# Editing a minibinder against a diphosphoinositol-polyphosphate diphosphatase

The target is a diphosphoinositol-polyphosphate diphosphatase from Streptophytina, possibly a single domain of it.

Target sequence: MVDNGIFRSGFPNSTNFSFLQSLSLRSIIYLCPEPYPEANTDFLMANGIQLYQFGIDGAKEPFVNIPEDTIREALKVVIDARNHPLLIHCKRGKHRTGCLVGCLRKLQRWCLTSVFDEYQRFAAAKARISDQRFMELFDTSSFKHLPMPFSCSKR

Starting minibinder: GITLAEALDFIHHPSFREIFEAKAEEYLRRNGTGRMSAATFARLYAEAEDEFLRRPRSELLDDGADD

The predicted pose of the binder on its target:
């Protein structure tokens, strides 16, 4: 769990649906550009789960382009407690999910070393310099007035 | 309630999964149950994640998956 009421994963399929139902999710942030599969969409509709799609292309280096404004808009959804419990996922839950979570940690005032360490734990051998550069350069100034429900005591 | 199998299927990172499994098995054994509530899952997940983040990265398994 990224924080209380915020989960991260790879792509859920039908074998996960009863589990996801048990979590009483209010929303899912889906970071891939492809349409959400019909089975997943049906599951969300049947359970009143709100889908927020912020499509980011899964390109490989050197063609990685992470749109800062897309991440900023996704963060607004993540930090709004009315959307919790919330699941963040992309394809494998490493790169695009890792970028969003890393930027969340910046909002929570984690030092950059700790932000990179968490990213690298999930991405492991697949860690990309471009993702970490993006997190380093991400401007958090538009969020300066955030309420302190996020932990500021970590790293 | 959530079974151990369902919870483990959700946790893909092999080291995180291993840490969570140990905590969840102890909980289920102590409580004489095969299922956990959403609140219990969330607590055990958070405890496992904290331990996962403290473990030296050199000790972590890698699933090799690409995003």
């Amino acid at each position: 769990m990224v924080d209380n009421g915020i989960f991260r994963s790879g792509f859920p399929n039908s074998t996960n649906f009863s589990f996801l139902q048990s979590l009483s999710l209010r929303s899912i942030i889906y970071l891939c550009p492809e349409p959400y599969p019909e089975a997943n969409t049906d599951f969300l509709m049947a359970n009143g789960i709100q889908l927020y799609q912020f499509g980011i292309d899964g390109a490989k280096e050197p063609f990685v382009n992470i749109p800062e404004d897309t991440i900023r808009e996704a963060l607004k959804v993540v930090i709004d407690a009315r959307n919790h419990p919330l699941l963040i996922h992309c394809k494998r839950g490493k790169h695009r999910t890792g970028c969003l979570v890393g930027c969340l940690r910046k909002l929570q005032r984690w030092c950059l070393t700790s932000v990179f360490d968490e990213y690298q734990r999930f991405a492991a051998a697949k860690a990309r310099i471009s993702d970490q550069r993006f997190m380093e350069l991400f401007d958090t100034s538009s969020f300066k007035h955030l309420p302190m429900p996020f932990s500021c005591s970590k790293r | 309630g959530i079974t151990l199998a369902e919870a483990l299927d959700f946790i893909h990172h092999p080291s995180f999964r291993e840490i969570f499994e140990a905590k969840a098995e102890e909980y289920l054994r102590r409580n004489g149950t095969g299922r956990m509530s959403a609140a219990t899952f969330a607590r055990l997940y958070a405890e496992a994640e904290d331990e996962f983040l403290r473990r030296p990265r050199s000790e972590l398994l890698d699933d090799g998956a690409d995003d």

All structures and binding effects here are predicted by computation, and none has been measured at the bench.

## Trial 1: p.Glu18Arg and p.Glu49Tyr

Predicted affinity rises sharply with p.Glu18Arg and p.Glu49Tyr. In the binder's third helix, Glu49 lies against target Met1 but also near the like charge of target Glu118. Tyr49 removes that repulsion, hydrogen-bonds to Glu118 and spreads its ring over the target's Met1, Val2, Arg8 and Phe122. Position 18, in the second helix, makes no lasting contact before or after, so the tyrosine is the likelier cause, though it is not tested alone. Both edits enter the baseline.

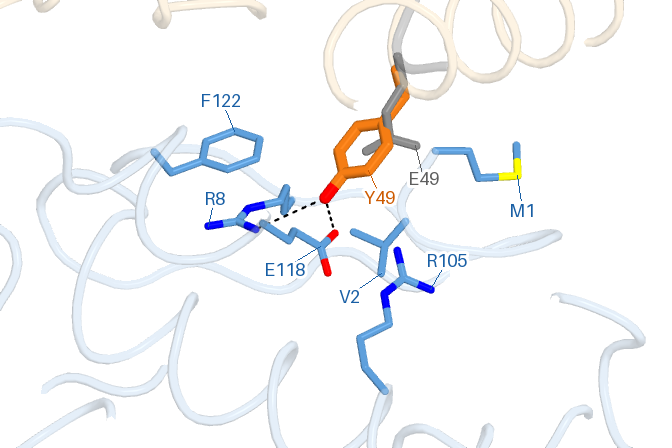
p.Glu49Tyr, with the old side chain gray, the new one orange, and target residues including Met1, Val2, Arg8, Glu118 and Phe122 blue. Only one of the repeated predictions is pictured each time, with dashes for its possible hydrogen bonds; some don't hold up in repeat predictions, and the text doesn't count them.

## Trial 2: p.Phe41Leu, p.Ala46Leu and p.Leu53Val

With these third-helix edits, predicted affinity falls steeply. In the baseline, Phe41 rests on the target's Phe7, Phe19 and Leu23, Ala46 grazes target Met1, and Leu53 meets target Glu118 and Arg155. Smaller side chains at 41 and 53 may leave gaps, but the variant has no reliable bound structure to check. The baseline stays.

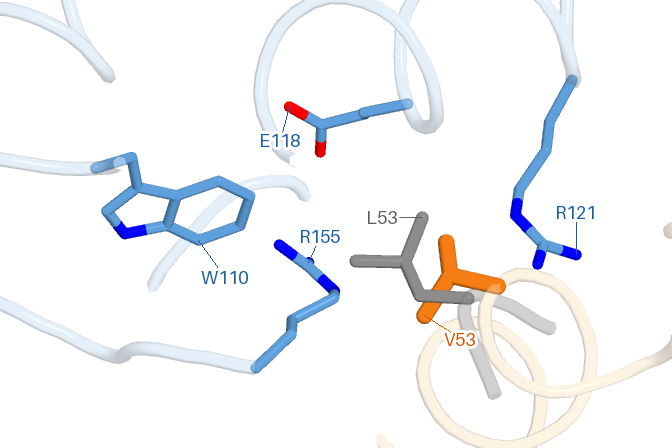
p.Leu53Val with target Trp110, Glu118, Arg121 and Arg155.

## Trial 3: p.Ala46Arg and p.Ala65Glu

This pair leaves predicted affinity about level. Where Ala46 only brushes target Met1, Arg46 lies against it and hydrogen-bonds to target Asn4. In the binder's tail, Glu65 keeps alanine's contacts with target Arg92 and Lys94 and adds a salt bridge to Arg92. Exposed polar pairs compete with water, which may be why they bring no net gain. Neither edit is kept.

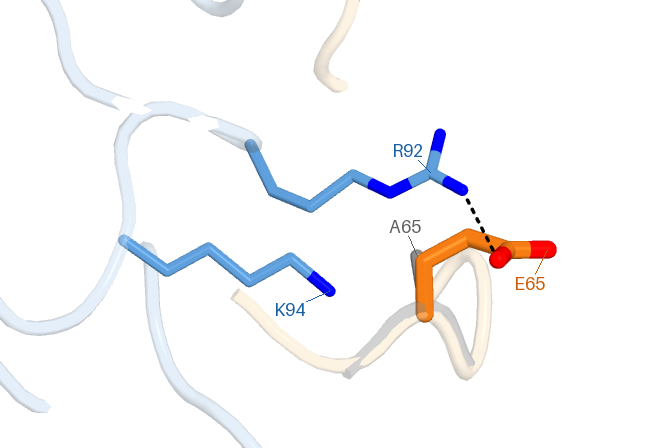
p.Ala65Glu with target Arg92 and Lys94.

## Trial 4: p.Asp9Ser and p.Asp63Ile

A large fall in predicted affinity follows p.Asp9Ser and p.Asp63Ile. Asp9, in the first helix, hydrogen-bonds to target Thr15 and Asn16, whereas the shorter serine scarcely reaches Asn16. In the tail, Asp63 forms a salt bridge with target Lys94, and uncharged isoleucine finds no stable partner. This trial cannot separate the two losses, and the baseline stands.

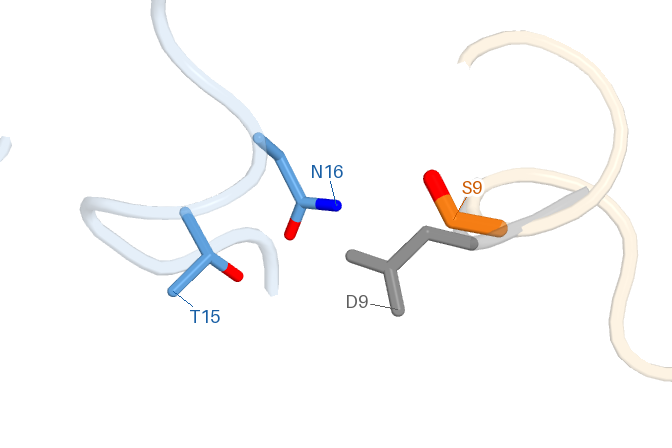
p.Asp9Ser with target Thr15 and Asn16.

## Trial 5: p.Arg54Lys and p.Ala65Tyr

Predicted affinity holds roughly steady with these edits. Lys54, late in the third helix, skims target Arg121 just as arginine does. Tyr65 repeats alanine's contact with target Arg92 and its backbone hydrogen bond to target Lys94, so the ring appears to add little. The baseline is unchanged.

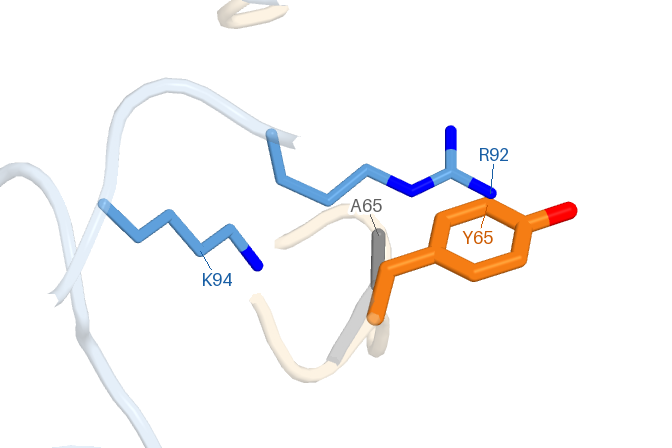
p.Ala65Tyr with target Arg92 and Lys94.

## Trial 6: p.Phe16Leu, p.Ala46Arg and p.Ala65Glu

Together, these edits make predicted affinity rise. Arg46 and Glu65 regain their trial 3 contacts, and Arg46 also forms a salt bridge with target Asp3. In the second helix, Phe16 has no persistent target contact, and Leu16 only grazes target Phe122. Since the other two edits are neutral without it, p.Phe16Leu makes the difference in this combination. Its faint contact does not explain why, though a smaller side chain might let the helices settle differently. All three edits join the baseline.

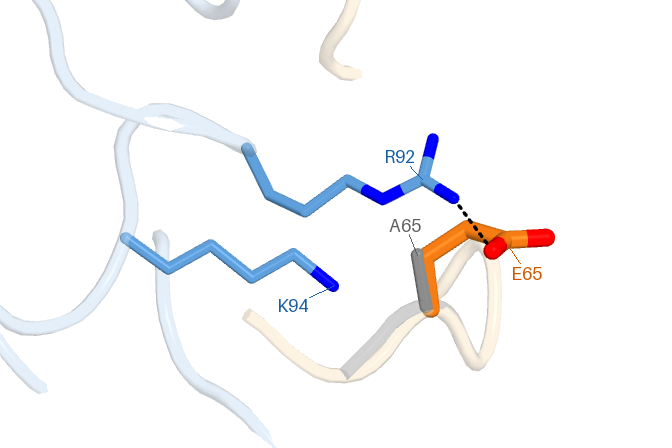
p.Ala65Glu beside the target's Arg92 and Lys94.

## Trial 7: p.Asp9Ser, p.His12Phe and p.Ala42Met

Predicted affinity hardly moves with this set. The binder's Ser9 gives up aspartate's bond to target Thr15 but holds target Asn16 through a backbone hydrogen bond. Loop residue 12 shifts from target Gly10 to target Ser9, and Met42, in the third helix, reaches the target's Met1, Phe7 and Leu23, where alanine only brushes Met1. Serine is tolerable here, which suggests p.Asp63Ile caused the fall in trial 4, unless the new packing hides a cost. Nothing is carried forward.

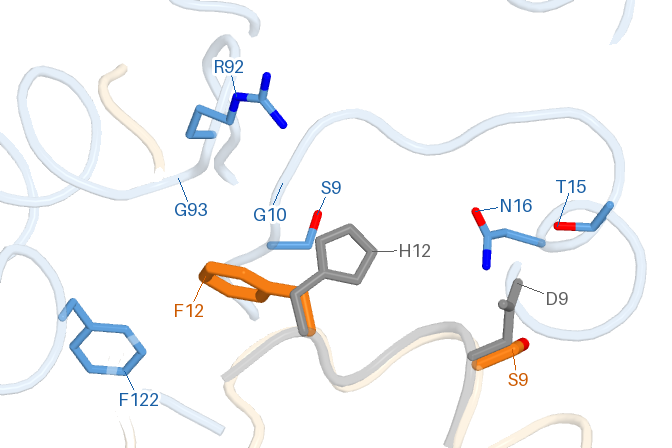
p.His12Phe and p.Asp9Ser with target residues including Ser9, Gly10, Thr15 and Asn16.

## Trial 8: p.Phe10Ile, p.Arg55Asp and p.Arg57Ser

These edits bring a steep fall in predicted affinity. Phe10, in the first helix, fills a largely hydrophobic patch formed by the target's Phe7, Ser9, Phe19, Leu20 and Leu87. In the tail, Arg55 makes a backbone hydrogen bond to target Arg121, and Arg57 pairs with target Asp117. Isoleucine may underfill the patch, and serine cannot form a salt bridge, but the variant's placement is too uncertain to tell. The baseline is retained.

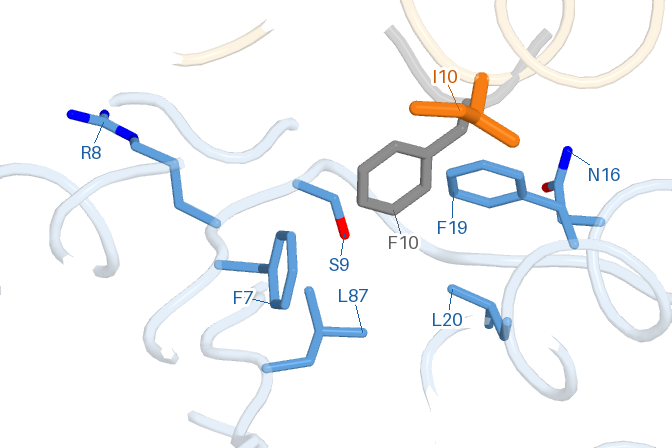
p.Phe10Ile with target residues including Phe7, Ser9, Phe19, Leu20 and Leu87.

## Trial 9: p.Leu53His, p.Leu60Phe and p.Glu65Asp

Here predicted affinity falls far below the baseline. Leu53 normally sits against target Glu118, the tail's Leu60 against target Arg121, and Glu65 against target Arg92. Polar histidine and bulky phenylalanine could upset the fit around Arg121, while aspartate shortens the reach to Arg92. No dependable complex emerges to test these ideas, and the edits are dropped.

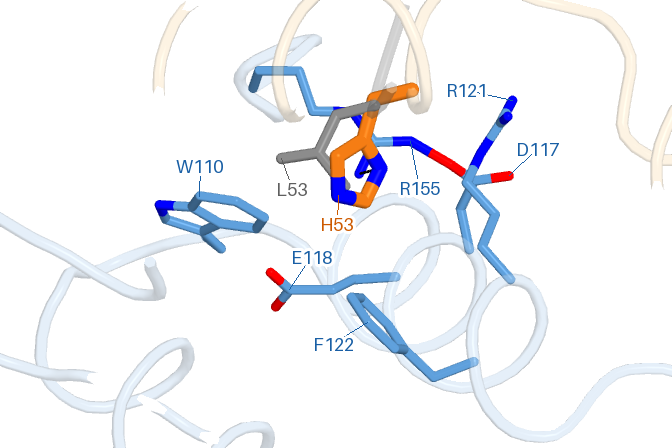
p.Leu53His with target residues including Trp110, Glu118, Arg121 and Phe122.

## Trial 10: p.Ile2Val, p.Leu16Pro and p.Arg57Lys

Predicted affinity falls with this combination. Near the binder's N-terminus, Val2 keeps isoleucine's contact with target Phe19 but loses target Ser22. Lys57 preserves the salt bridge to target Asp117 and the hydrogen bond to target Gln120. Pro16 loses leucine's faint touch on target Phe122, and nearby binder His13 lets go of the target's Arg121 backbone, so proline may distort the second helix. The baseline stays.

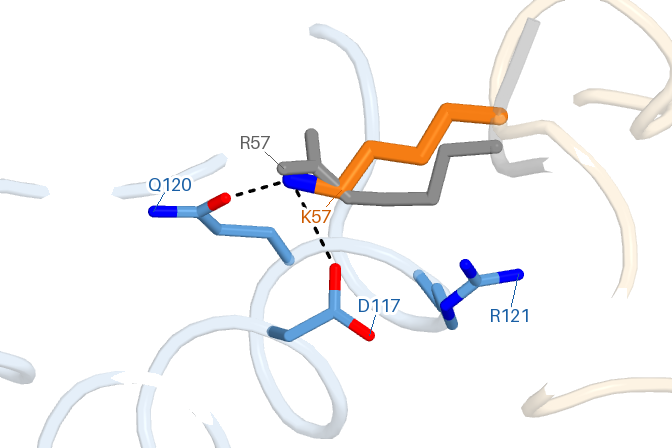
p.Arg57Lys with target Asp117, Gln120 and Arg121.

## Trial 11: p.Phe41Arg and p.Tyr45Trp

The result of this pair is a sharp fall in predicted affinity. Arg41 keeps target Phe19 but trades target Leu23 for a hydrogen bond to target Ser22. One helical turn along, Trp45 moves to Phe19, leaving the target Met1 and Phe7 that tyrosine covers. Binder Asp9 also loses its hydrogen bonds. Charge and extra bulk on this hydrophobic surface may displace the binder, and neither edit is kept.

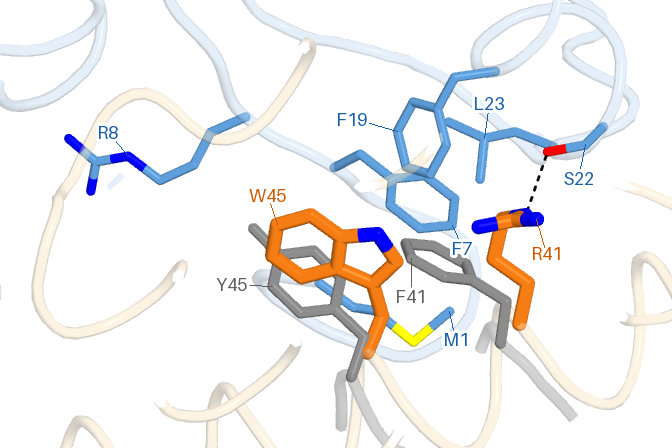
p.Phe41Arg and p.Tyr45Trp with target residues including Met1, Phe7, Phe19, Ser22 and Leu23.

## Trial 12: p.Phe41Tyr, p.Leu53Gln and p.Asp62Trp

Predicted affinity falls heavily with these edits. The first two add polar groups where Phe41 meets target Phe19 and Leu23 and where Leu53 meets target Glu118. Tryptophan replaces the tail's Asp62, which touches target Ala124 and hydrogen-bonds to the target's Ala125 backbone. Any of these could be costly, and the variant cannot be placed reliably. The baseline stands.

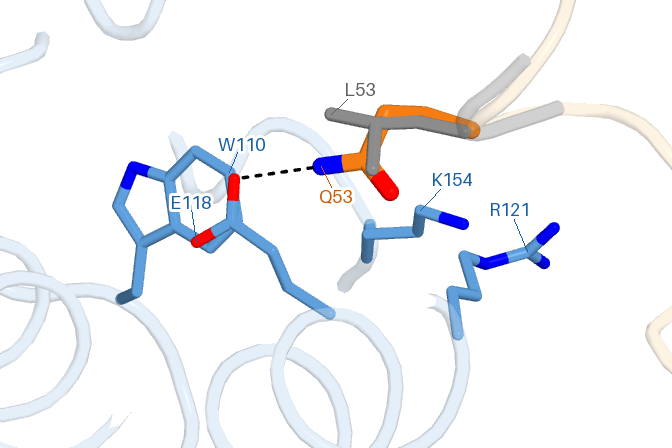
p.Leu53Gln with target Trp110, Glu118, Arg121 and Lys154.

## Trial 13: p.Phe41Pro, p.Ala42Lys and p.Gly64Ala

Under these edits, predicted affinity falls a long way. Pro41 touches target Phe19 and Ser22 but loses target Leu23, and proline tends to disrupt helices. Lys42 reaches much further than alanine, bringing a charged side chain to target Phe7 and Leu23, while binder Phe10 loses Phe7. In the tail, Ala64 skims target Lys94 and Lys126 as glycine does, so the helix edits are the likelier cause. All are discarded.

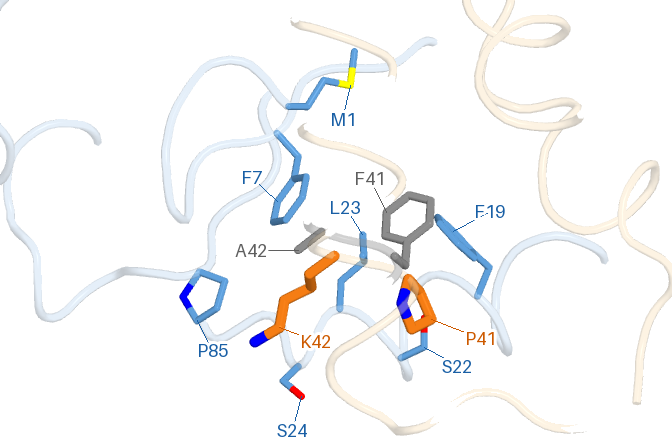
p.Phe41Pro and p.Ala42Lys with target residues including Phe7, Phe19, Ser22 and Leu23.

## Trial 14: p.Ala38Gln and p.Phe52Met

With this third-helix pair, predicted affinity falls. Gln38 lies on target Leu23, whereas alanine just brushes target Ser22. Met52 keeps phenylalanine's partners, target Arg121 and Phe122, though a flexible chain may fit them less well than a flat ring. Binder Phe10 also loses target Phe7. The contacts do not single out a cause, and the baseline is unchanged.

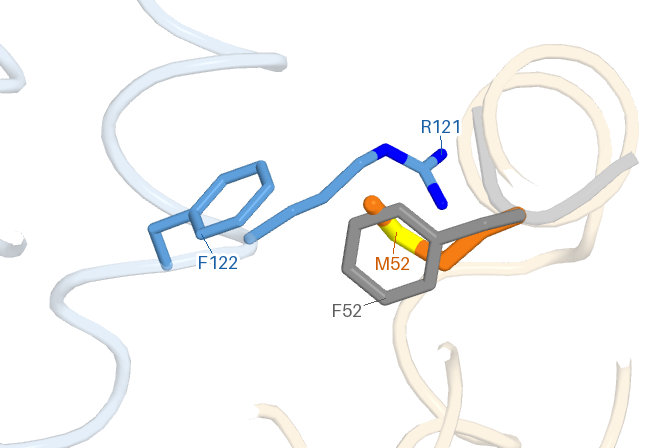
p.Phe52Met with target Arg121 and Phe122.

## Trial 15: p.Asp9Leu and p.Arg57His

These edits leave predicted affinity essentially where it is. Leu9 loses target Thr15 but makes a backbone hydrogen bond to target Asn16, as serine does in trial 7. His57 replaces the salt bridge to target Asp117 with a hydrogen bond and still lies against target Gln120 and Arg121. Neither original charge seems essential, but the edits are not adopted.

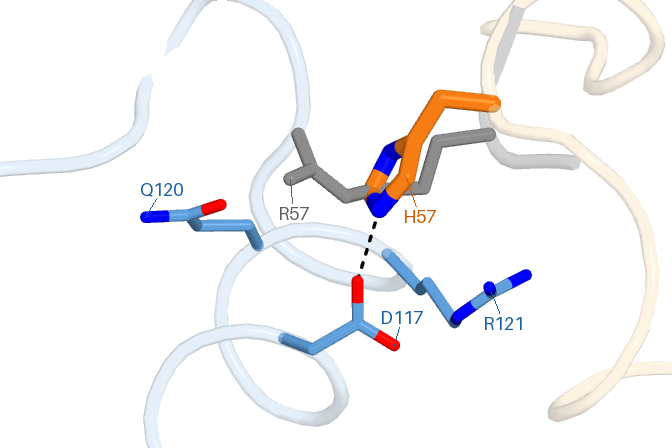
p.Arg57His with target Asp117, Gln120 and Arg121.

## Trial 16: p.Ile2Phe and p.Asp67Thr

Editing both ends of the binder in this way makes predicted affinity fall. Phe2 keeps isoleucine's partners, target Phe19 and Ser22, although binder Glu6 loses Phe19. Asp67 hydrogen-bonds to the backbone of target Arg92, His95 and Arg96 and forms a salt bridge with Arg96, while Thr67 holds only His95. Losing a carboxylate from this positively charged site is the likelier cost. The baseline stays.

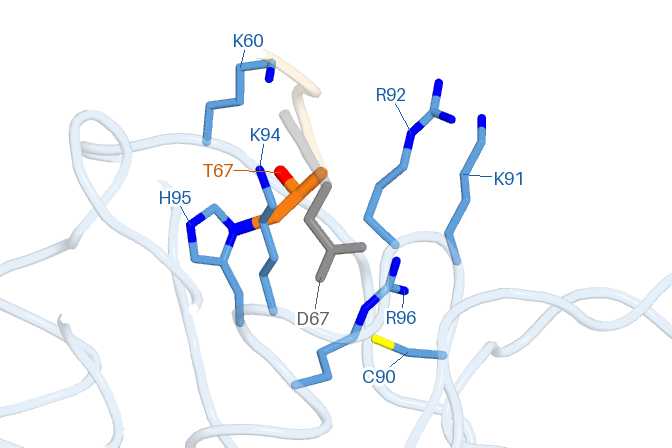
p.Asp67Thr with target residues including Arg92, Lys94, His95 and Arg96.

## Trial 17: p.Phe41Arg, p.Phe52Thr and p.Glu65Phe

Predicted affinity falls markedly with this set. It removes the rings that cover target Phe19 and Leu23 (binder Phe41) and target Arg121 and Phe122 (binder Phe52), along with the charge that pairs binder Glu65 with target Arg92. The new contacts cannot be established. Because position 65 accepts tyrosine in trial 5, the lost rings are the more probable cause. The edits are set aside.

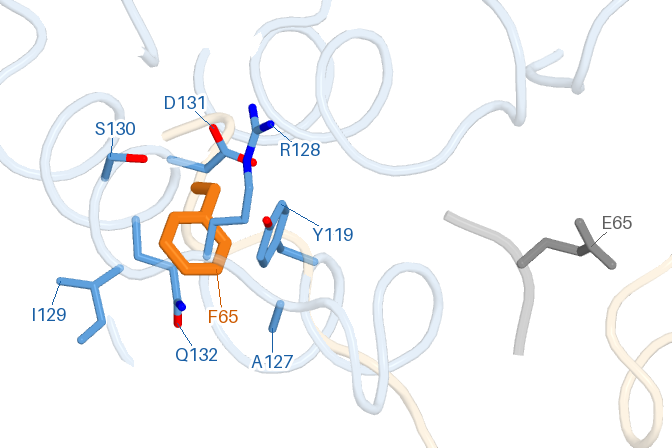
p.Glu65Phe, with the variant superimposed on the earlier design's pose, and target residues including Tyr119, Arg128, Ile129 and Asp131.

## Trial 18: p.Ala7Asp and p.Asp9Tyr

A large fall in predicted affinity accompanies these first-helix edits. Ala7 grazes target Phe19, whereas Asp7 skims target Thr15 and Asn16. Tyr9 loses aspartate's bonds to those two residues and makes no lasting contact. Binder Glu6 leaves Phe19 and binder Phe10 gains target Leu23, suggesting that the helix shifts. Position 9 can accept serine or leucine, so the new charge at 7 or the ring's bulk may be responsible. The baseline is retained.

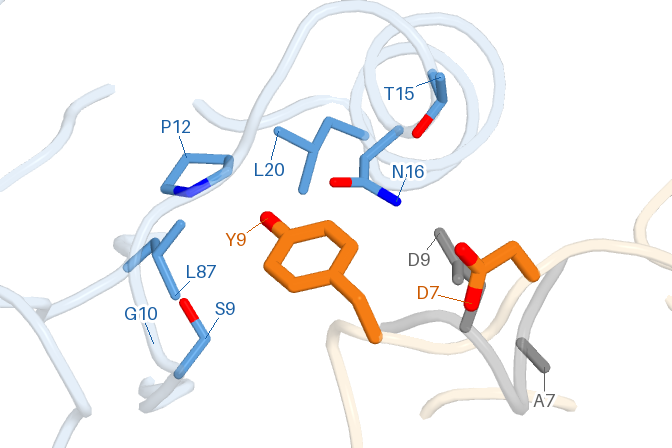
p.Asp9Tyr and p.Ala7Asp with target residues including Ser9, Thr15, Asn16 and Leu20.

## The final design and what the target wants

The best design is the trial 6 baseline, carrying p.Phe16Leu, p.Glu18Arg, p.Ala46Arg, p.Glu49Tyr and p.Ala65Glu. Its predicted affinity is far above the starting design's, and its interface is modelled with confidence.

Final sequence: GITLAEALDFIHHPSLRRIFEAKAEEYLRRNGTGRMSAATFARLYREAYDEFLRRPRSELLDDGEDD

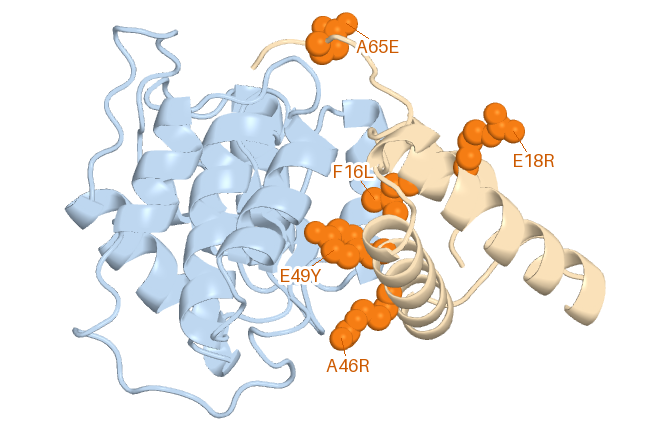
The final complex, with the target pale blue, the binder pale orange and side chains that differ from the start as orange spheres.

The predictions favor aromatic residues at binder positions 10, 41 and 45 over the target's hydrophobic surface around Phe7, Phe19 and Leu23. Next to it, they favor tyrosine at 49, which covers target Met1 and Phe122 and hydrogen-bonds to target Glu118. Binder Phe52, Leu53 and Leu60 gather around target Arg121, and position 57 suits a residue able to hydrogen-bond to target Asp117. An acidic tail, notably Asp63 and Asp67, complements target Lys94 and Arg96. Leucine is preferred to phenylalanine at 16, at least alongside Arg46 and Glu65, while positions 9, 54 and 65 allow some variety.

The predictions argue against an acid facing target Glu118, proline in the helices, and loss of the tail's acids at 63 and 67. Every variant that replaces binder Phe10, Phe41, Phe52 or Leu53 also fares worse, although each carries other edits, so these warnings rest on combinations.